# Fitting a nanobody to a phage protein

How does a binder cover a surface where charged side chains lie next to oily ones? Burying a hydrophobic group releases ordered water, while burying a charge costs energy unless a partner is waiting. Our target, a phage protein or possibly one domain of it, poses this problem on a site built from strands, loops and a little helix.

Here is the target: MQVIKIEYEVTDHKLGGNYHFTEIAANVDAAVAYLEKNFTGLVDVTTDTVDYSDNPPVRVYHHTKERVDEDGDWDYPRETKIELYFEEVIE

And here is our starting binder, a nanobody: QVQLAESGGGLVQPGGSLRLSCSASGGDTNFNVMGWYRQAPGKQRELVASINIFDGDVTNYADSVKGRFTISRDNVEKRVYLEMNNLKPEDTAVYYCNADDFNDDYWGQGTQVTVSS

The two are predicted to dock like this:
């Protein structure tokens, strides 16, 4: 059975750290709908991404969460890279 | 329309303890990070402690509070706690609850903690 693995790479420039986590979706359409619900201003960069690996991602997205401090001035953002992969599940 | 509300602040003697609580209401936001910041008079707001919910409840602490303060959360409810032990006059500040999701940051109104003889 084929599913979609959603891989997240998050870099938080304010709190520090670079971390990864994963979710599973039934198919590409479900994954995309889920991402569009949870991210405002999601950018599809699939066609701008060059990947020579044996299992390139089906889709690549980038999201920037802009921040302001208590005075309304620019603050360090959070950046999220999201990659969708086909994944086989053993039945 | 997420709203954060702090409680548990007050006046305490040096060496004392307080437990701050923060509850979230209004909305169905799944937070990524929750935490506590503080601001003393004439100083900038600084991170005290955070808990990264997406990263397995990984905690982070300011060096000045390590070993004295503990952040935790309620898994079922959108609530976070800060247990403060061995309080010092330098801990005197307004403590703000903070939470964020992928799109937005949310702040409480703050609760005063005063450590004084």
């Amino acid at each position: 059975m084929q599913v979609i693995k959603i891989e997240y790479e998050v870099t938080d420039h304010k709190l520090g750290g670079n971390y990864h986590f994963t979710e599973i979706a039934a198919n590409v359409d479900a994954a995309v709908a889920y991402l569009e619900k949870n991210f405002t201003g999601l950018v599809d960069v699939t066609t701008d991404t060059v990947d020579y690996s044996d299992n390139p991602p089906v889709r690549v997205y980038h999201h920037t969460k802009e921040r302001v401090d208590e005075d309304g001035d620019w603050d360090y953002p959070r950046e999220t890279k999201i990659e969708l992969y086909f994944e086989e599940v053993i039945e | 329309q997420v709203q954060l509300a702090e409680s548990g602040g007050g006046l305490v003697q040096p060496g004392g303890s307080l437990r701050l609580s923060c509850s979230a209401s209004g909305g169905d936001t799944n937070f990524n990070v929750m935490g506590w910041y503080r601001q003393a008079p004439g100083k900038q707001r600084e991170l005290v402690a955070s808990i990264n919910i997406f990263d397995g409840d990984v905690t982070n602490y300011a060096d000045s509070v390590k070993g004295r303060f503990t952040i935790s959360r309620d898994n079922v409810e959108k609530r976070v706690y800060l247990e403060m032990n061995n309080l010092k006059p330098e801990d005197t500040a307004v403590y703000y609850c903070n939470a964020d999701d992928f799109n937005d940051d949310y702040w409480g109104q703050g609760t005063q903690v005063t450590v004084s003889s």

Nothing you will see comes from binding measurements; structures and outcomes alike are computed. Residues are numbered sequentially along each chain, without an antibody numbering scheme. Each variant is built on, and compared with, the best design so far, which we call the reference. We begin with a nanobody that cannot be placed reliably on the target.

## 1. Asp100Glu

The predicted outcome of Asp100Glu for engagement of the target is a large improvement. We now have a credible complex, in which this CDR3 glutamate forms salt bridges with the target's Lys65, Arg67 and Arg78, although it also lies near the target's like-charged Asp12.

The edit keeps the charge and adds one methylene, so the extra reach may seat the carboxylate better among those basic residues. With no reliable earlier structure to compare, that remains an inference. This variant becomes the reference.

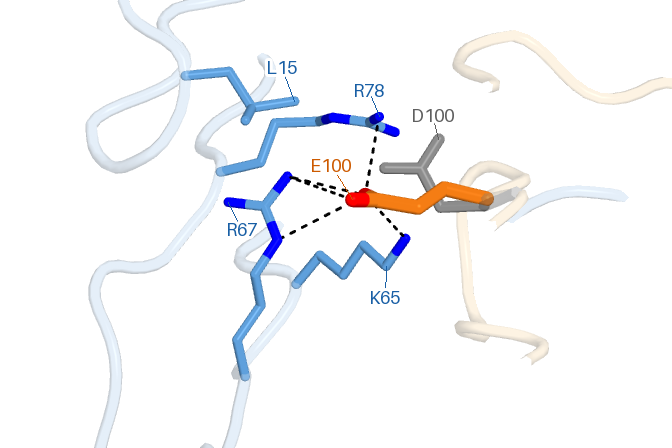
Asp100Glu near the target's Lys65, Arg67 and Arg78, with the old side chain in gray, the new one in orange and target residues in blue. These views use one predicted model apiece and draw its polar contacts as dashes; the discussion ignores those that don't recur across predictions.

## 2. Ser50Arg + Phe102Tyr

As a result of Ser50Arg + Phe102Tyr, predicted affinity decreases sharply. In the reference, Ser50 in CDR2 makes no consistent contact, while Phe102 in CDR3 rests against the target's Phe39. After the edits, the binding mode is uncertain.

A bulky cation at 50 could crowd the interface, or a hydroxyl at 102 could be unwelcome in an aromatic contact. We cannot separate the two, and we keep neither.

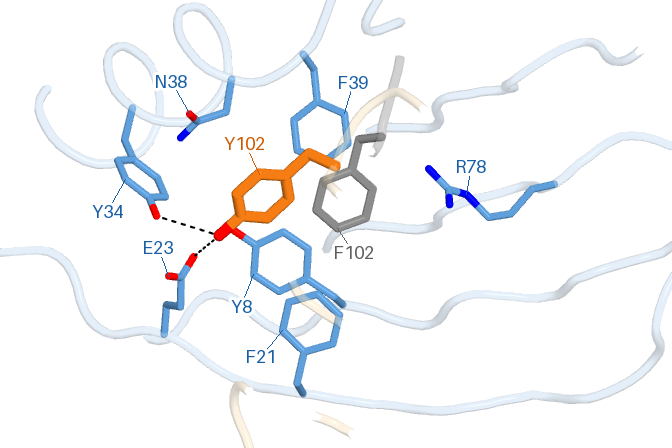
Phe102Tyr, with target residues including Phe21, Asn38, Phe39 and Arg78.

## 3. Asp101Tyr + Asn103Asp

Asp101Tyr + Asn103Asp, placed in the reference, shifts predicted binding very unfavorably. Before these CDR3 edits, Asp101 makes backbone hydrogen bonds to the target's Lys65 and Arg78. Asn103 lies against the target's Phe39 and Thr40, hydrogen bonding to the backbone of Asn38 and Thr40 and to the Thr40 side chain.

The variant has no dependable placement. Aspartate lacks the amide's ability to donate hydrogen bonds, which might matter at 103, but the tyrosine could equally be responsible. The reference stands.

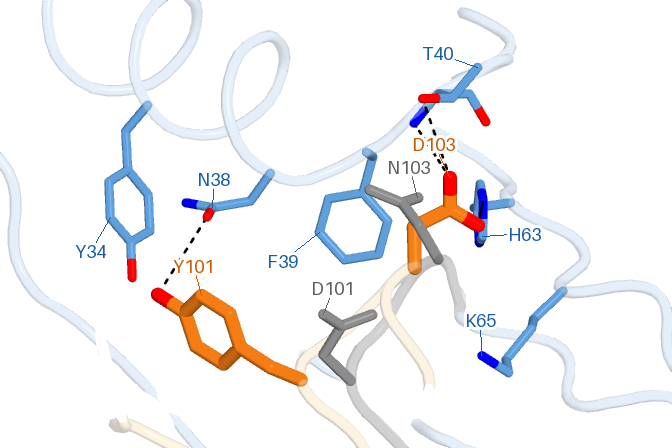
Asp101Tyr + Asn103Asp, with the target's Asn38, Phe39, Thr40 and Lys65 among the residues drawn.

## 4. Phe54Tyr

With Phe54Tyr, predicted binding goes down a long way. Phe54, in CDR2, nestles among the target's Val10, Tyr19, Phe21 and Arg78, all on strands. Tyrosine keeps only Tyr19 and Phe21.

The binder's Asn52 also loses a hydrogen bond to the target's Tyr19, and its Val58 loses contact with that ring. New contacts from binder Asp55 to Tyr19 and binder Phe102 to Phe21 evidently do not compensate. In this setting the hydroxyl finds no partner and seems to unseat the loop, so Phe54 stays.

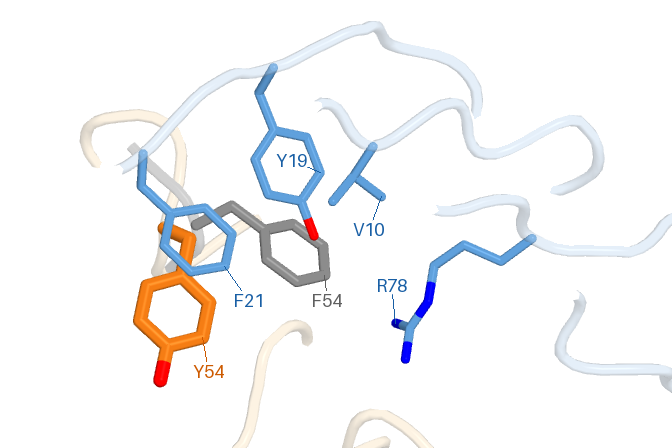
Phe54Tyr beside the target's Val10, Tyr19, Phe21 and Arg78.

## 5. Phe54Leu + Asn103Thr

Against the target, the Phe54Leu + Asn103Thr form is predicted to perform far worse than the reference. Leucine removes the flat ring that meets the target's Tyr19 and Phe21, and threonine removes the amide beside the target's Asn38 and Thr40.

No trustworthy complex emerges. Two well-connected residues change together, so we cannot apportion the loss, and both edits are dropped.

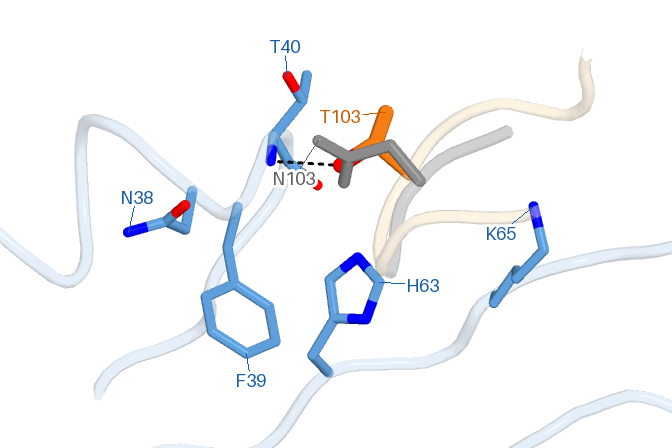
Asn103Thr near the target's Asn38, Phe39 and Thr40.

## 6. Asn52Ile

For Asn52Ile, the predicted effect on binding is favorable. Asn52, in CDR2, touches the target's Tyr19 and hydrogen bonds to it. Isoleucine gives up the bond, keeps the contact and also reaches the target's Leu15, which the binder's Leu47 no longer touches.

Notice that a hydrogen bond can be expendable. A branched, less polar side chain may simply sit better against the tyrosine ring, or help shape the loop. We carry Ile52 forward.

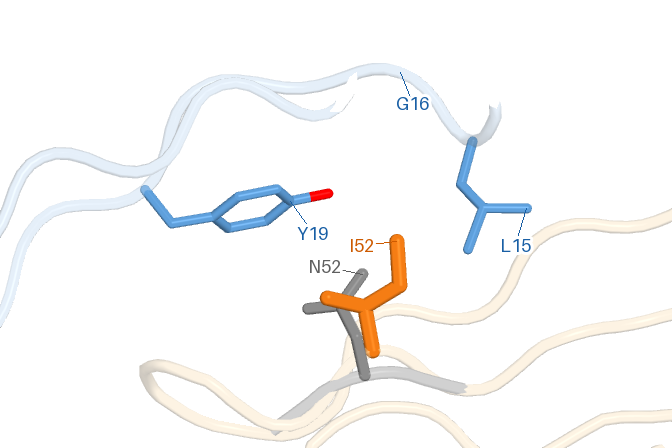
Asn52Ile with the target's Leu15, Gly16 and Tyr19.

## 7. Asp55Gly + Phe102Trp

The predicted outcome of Asp55Gly + Phe102Trp is an improvement. Position 55 in CDR2 is marginal either way: aspartate grazes the target's His20, and glycine grazes its Phe21. At 102, phenylalanine contacts the target's Phe21 and Phe39, and tryptophan extends that to Val10 and Arg78. The binder's Asn103 loses its bond to the target's Thr40 side chain.

The larger ring plausibly covers more hydrophobic surface, though glycine might also relax CDR2, and this pair cannot tell us which helps. Both edits enter the reference.

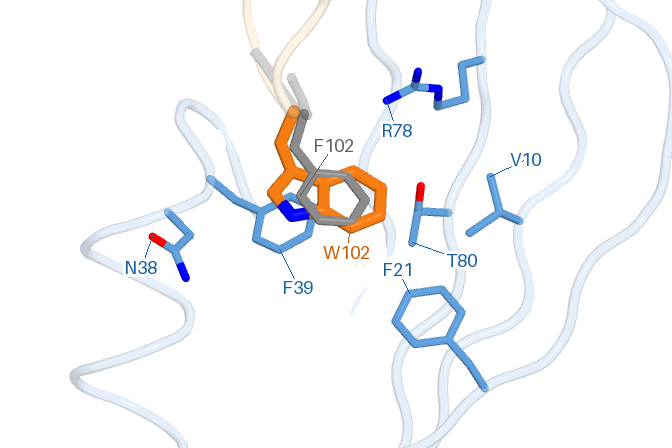
Phe102Trp among the target's Val10, Phe21, Phe39 and Arg78.

## 8. Asn103Val

As a result of Asn103Val, predicted affinity decreases. Valine still touches the target's Phe39, but loses the contact with Thr40 and the hydrogen bonds to the backbone of Asn38 and Thr40.

Elsewhere, the binder's Asn98 and Glu100 pick up the target's Lys14, and its Phe54 trades the target's Arg78 for Leu15. The likely lesson is that exposed backbone needs a polar partner, which valine cannot supply. We retain Asn103.

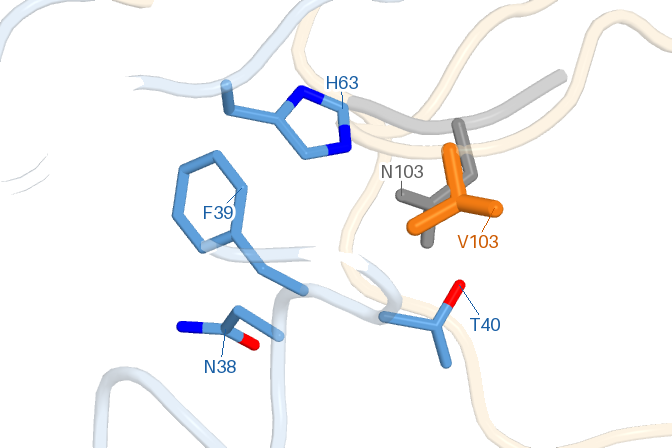
Asn103Val beside the target's Asn38, Phe39, Thr40 and His63.

## 9. Asp105Leu

Asp105Leu, introduced into the reference, shifts predicted binding unfavorably. Asp105, in CDR3, forms a salt bridge with the target's Lys65, whereas leucine only brushes Lys65 and Arg67. The binder's Trp102 also loses contact with the target's Arg78.

We appear to have exchanged a charge pair for almost no hydrophobic burial. The aspartate stays.

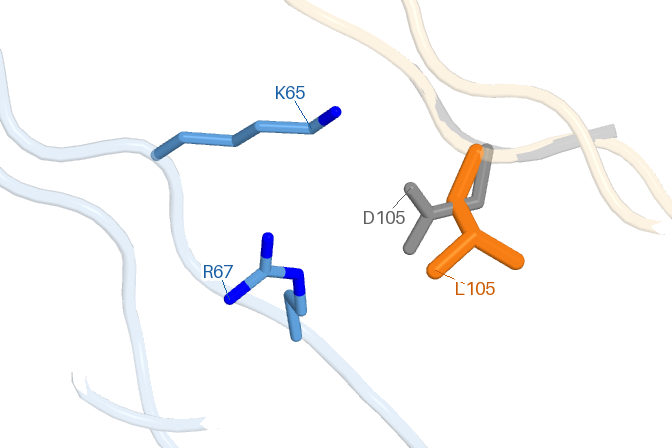
Asp105Leu near the target's Lys65 and Arg67.

## 10. Ile52Thr

With Ile52Thr, predicted binding stays about where it is. Threonine keeps the contact with the target's Tyr19 but lets go of Leu15, and again the binder's Trp102 parts from the target's Arg78.

So neither lost contact looks essential, and reaching Leu15 probably does not explain isoleucine's advantage over asparagine. Isoleucine and threonine both branch at the beta carbon, and that shared shape may be what counts. With nothing gained, we keep Ile52.

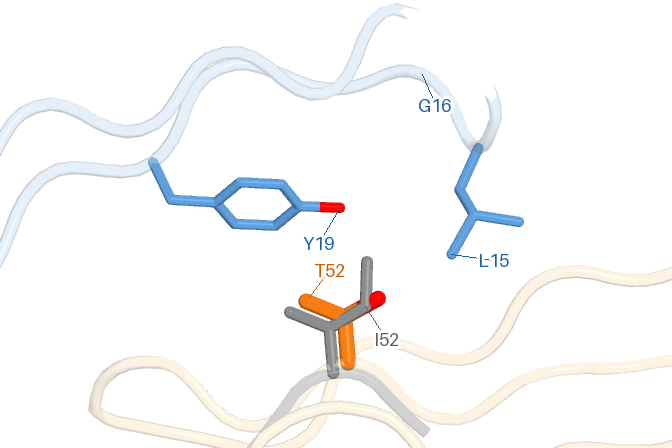
Ile52Thr with the target's Leu15, Gly16 and Tyr19.

## 11. Phe54Tyr + Gly56Arg

The Phe54Tyr + Gly56Arg form is predicted to perform on a par with the reference. This time tyrosine preserves all of phenylalanine's contacts and adds hydrogen bonds to the target's Asp12 and Arg78. Position 56, in CDR2, has no lasting contact as either residue.

In CDR3, Asp101 and Asp104 lose backbone bonds to the target's Lys65, while Glu100 settles against that lysine and Trp102 gains a backbone bond to the target's Arg78. Compared with variant 4, the hydroxyl seems tolerable when it finds partners, although we cannot say whether Arg56 or the intervening edits allow that. The reference is unchanged.

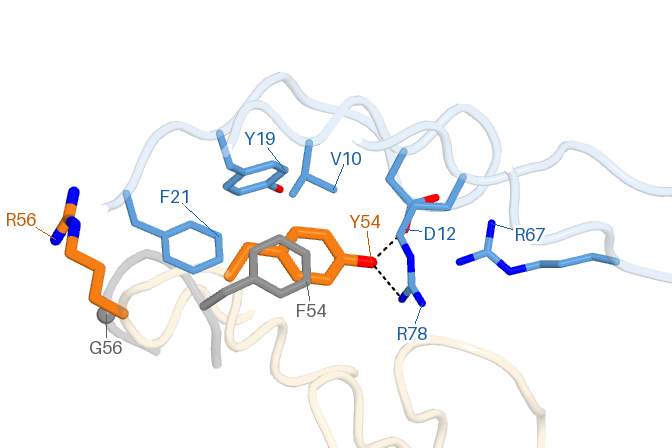
Phe54Tyr + Gly56Arg, with target residues including Asp12, Tyr19, Phe21 and Arg78.

## 12. Glu100Asp

For Glu100Asp, which reverses our first edit, the predicted effect is unfavorable. Aspartate still bridges the target's Lys65, Arg67 and Arg78, and even avoids Asp12, so its own contacts do not explain the loss.

Look instead at the rest of the binder. Asn32 and Phe54 lose the target's Arg78, and Val58 loses its Tyr19, although Trp102 gains target Thr80 and Asp105 gains target Arg67. Perhaps the longer glutamate satisfies the charges while letting the other loops sit properly. Glu100 remains.

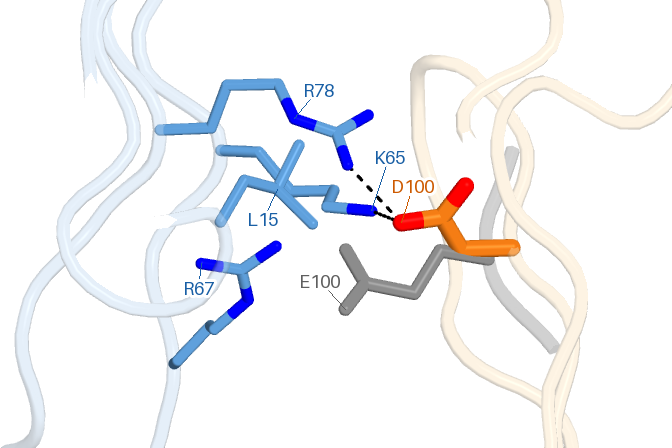
Glu100Asp near the target's Lys65, Arg67 and Arg78.

## 13. Trp102Tyr

The predicted outcome of Trp102Tyr is a loss. Where tryptophan spans the target's Val10, Phe21, Phe39 and Arg78, tyrosine holds only Phe39. The binder's Asn103 regains its bond to the target's Thr40 side chain, apparently too little in return.

This single edit supports the idea that a broad hydrophobic ring suits the patch, though it compares tryptophan only with tyrosine. We keep Trp102.

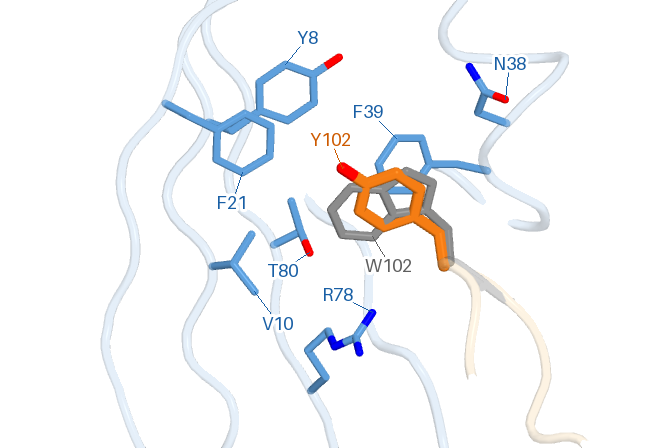
Trp102Tyr among the target's Val10, Phe21, Phe39 and Arg78.

## 14. Asp101Arg

As a result of Asp101Arg, predicted affinity falls steeply. The backbone hydrogen bond at 101 moves from the target's Lys65 to Arg78. The binder's Glu100 now lies against Lys65 without its salt bridge, while Trp102 and Asn103 gain contacts with the target's Asn38 and Thr40, respectively.

Why should a residue that binds through its backbone matter so much? Reversing its charge may weaken the loop's attraction to a basic patch, or alter the loop's shape. Asp101 is retained.

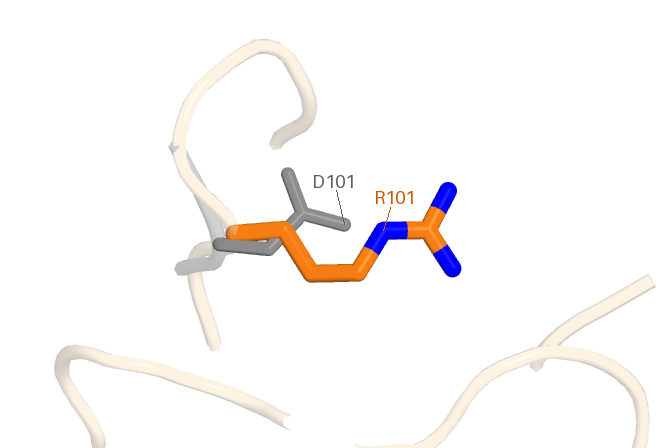
Asp101Arg, with no target residue close enough to be drawn.

## 15. Ile52Phe + Glu100Trp

Ile52Phe + Glu100Trp shifts predicted binding strongly in the unfavorable direction. Position 52 leaves the target's Leu15 and Tyr19 for Phe21. Tryptophan at 100 leans on the target's Val10 and Arg78, and the glutamate's salt bridges disappear.

The whole nanobody repositions, gaining some contacts but losing those of its Asn32, Val33 and Arg45 with the target's Arg78, Leu15 and Glu70, respectively. Removing the charge is a plausible cause, but so is added bulk at either position. We take neither edit.

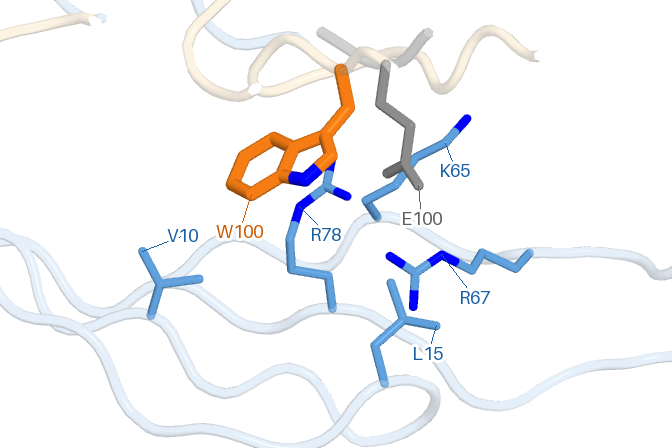
Glu100Trp, with the target's Val10, Lys65, Arg67 and Arg78 among the residues drawn.

## 16. Phe54Met + Asp105Phe

With Phe54Met + Asp105Phe, predicted binding goes down substantially. Methionine keeps the target's Val10 and Phe21 but loses Tyr19 and Arg78. Phe105 rests on the target's Arg67, with no salt bridge to Lys65, and the binder's Trp102 loses the target's Arg78.

Thinner packing at 54 and a missing charge at 105 may both contribute, but their shares are unknown. Neither edit is kept.

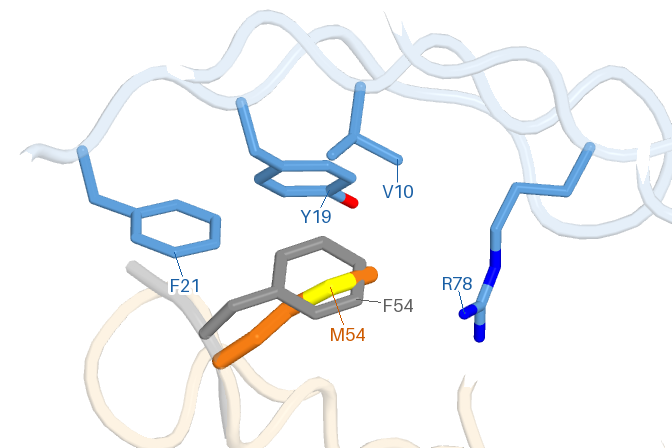
Phe54Met beside the target's Val10, Tyr19, Phe21 and Arg78.

## What this target wants

Our best design is variant 7, which carries Asn52Ile + Asp55Gly + Asp100Glu + Phe102Trp. It has a confidently modelled interface and is predicted to bind far better than the start.

Here is its sequence: QVQLAESGGGLVQPGGSLRLSCSASGGDTNFNVMGWYRQAPGKQRELVASIIIFGGDVTNYADSVKGRFTISRDNVEKRVYLEMNNLKPEDTAVYYCNAEDWNDDYWGQGTQVTVSS

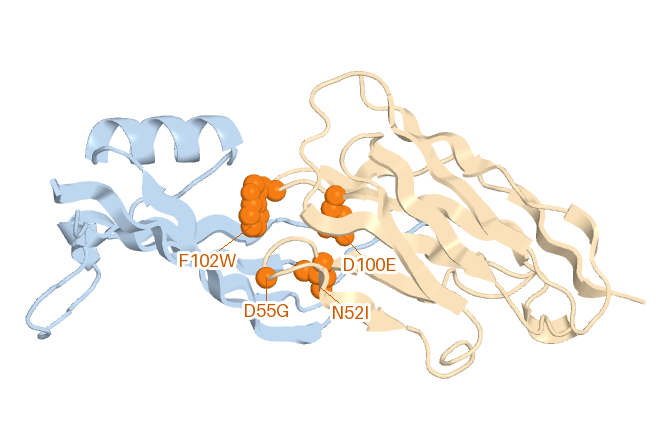
The final complex, with the target in pale blue, the binder in pale orange and side chains that differ from the start as orange spheres.

The predictions favor an acidic CDR3 facing the target's Lys65, Arg67 and Arg78, with glutamate at binder position 100 and aspartate at 101 and 105. They favor broad rings over the target's Val10, Tyr19, Phe21 and Phe39: phenylalanine at binder position 54 and tryptophan at 102. Binder position 52 does well with isoleucine or threonine against the target's Tyr19, and 103 with asparagine against the backbone of the target's Asn38 and Thr40.

They argue against shortening the binder's Glu100, reversing the charge at 101, putting an aliphatic side chain at 103 or 105, or using tyrosine at 102. Tyrosine at 54 is at best neutral, and only where its hydroxyl is modelled with partners.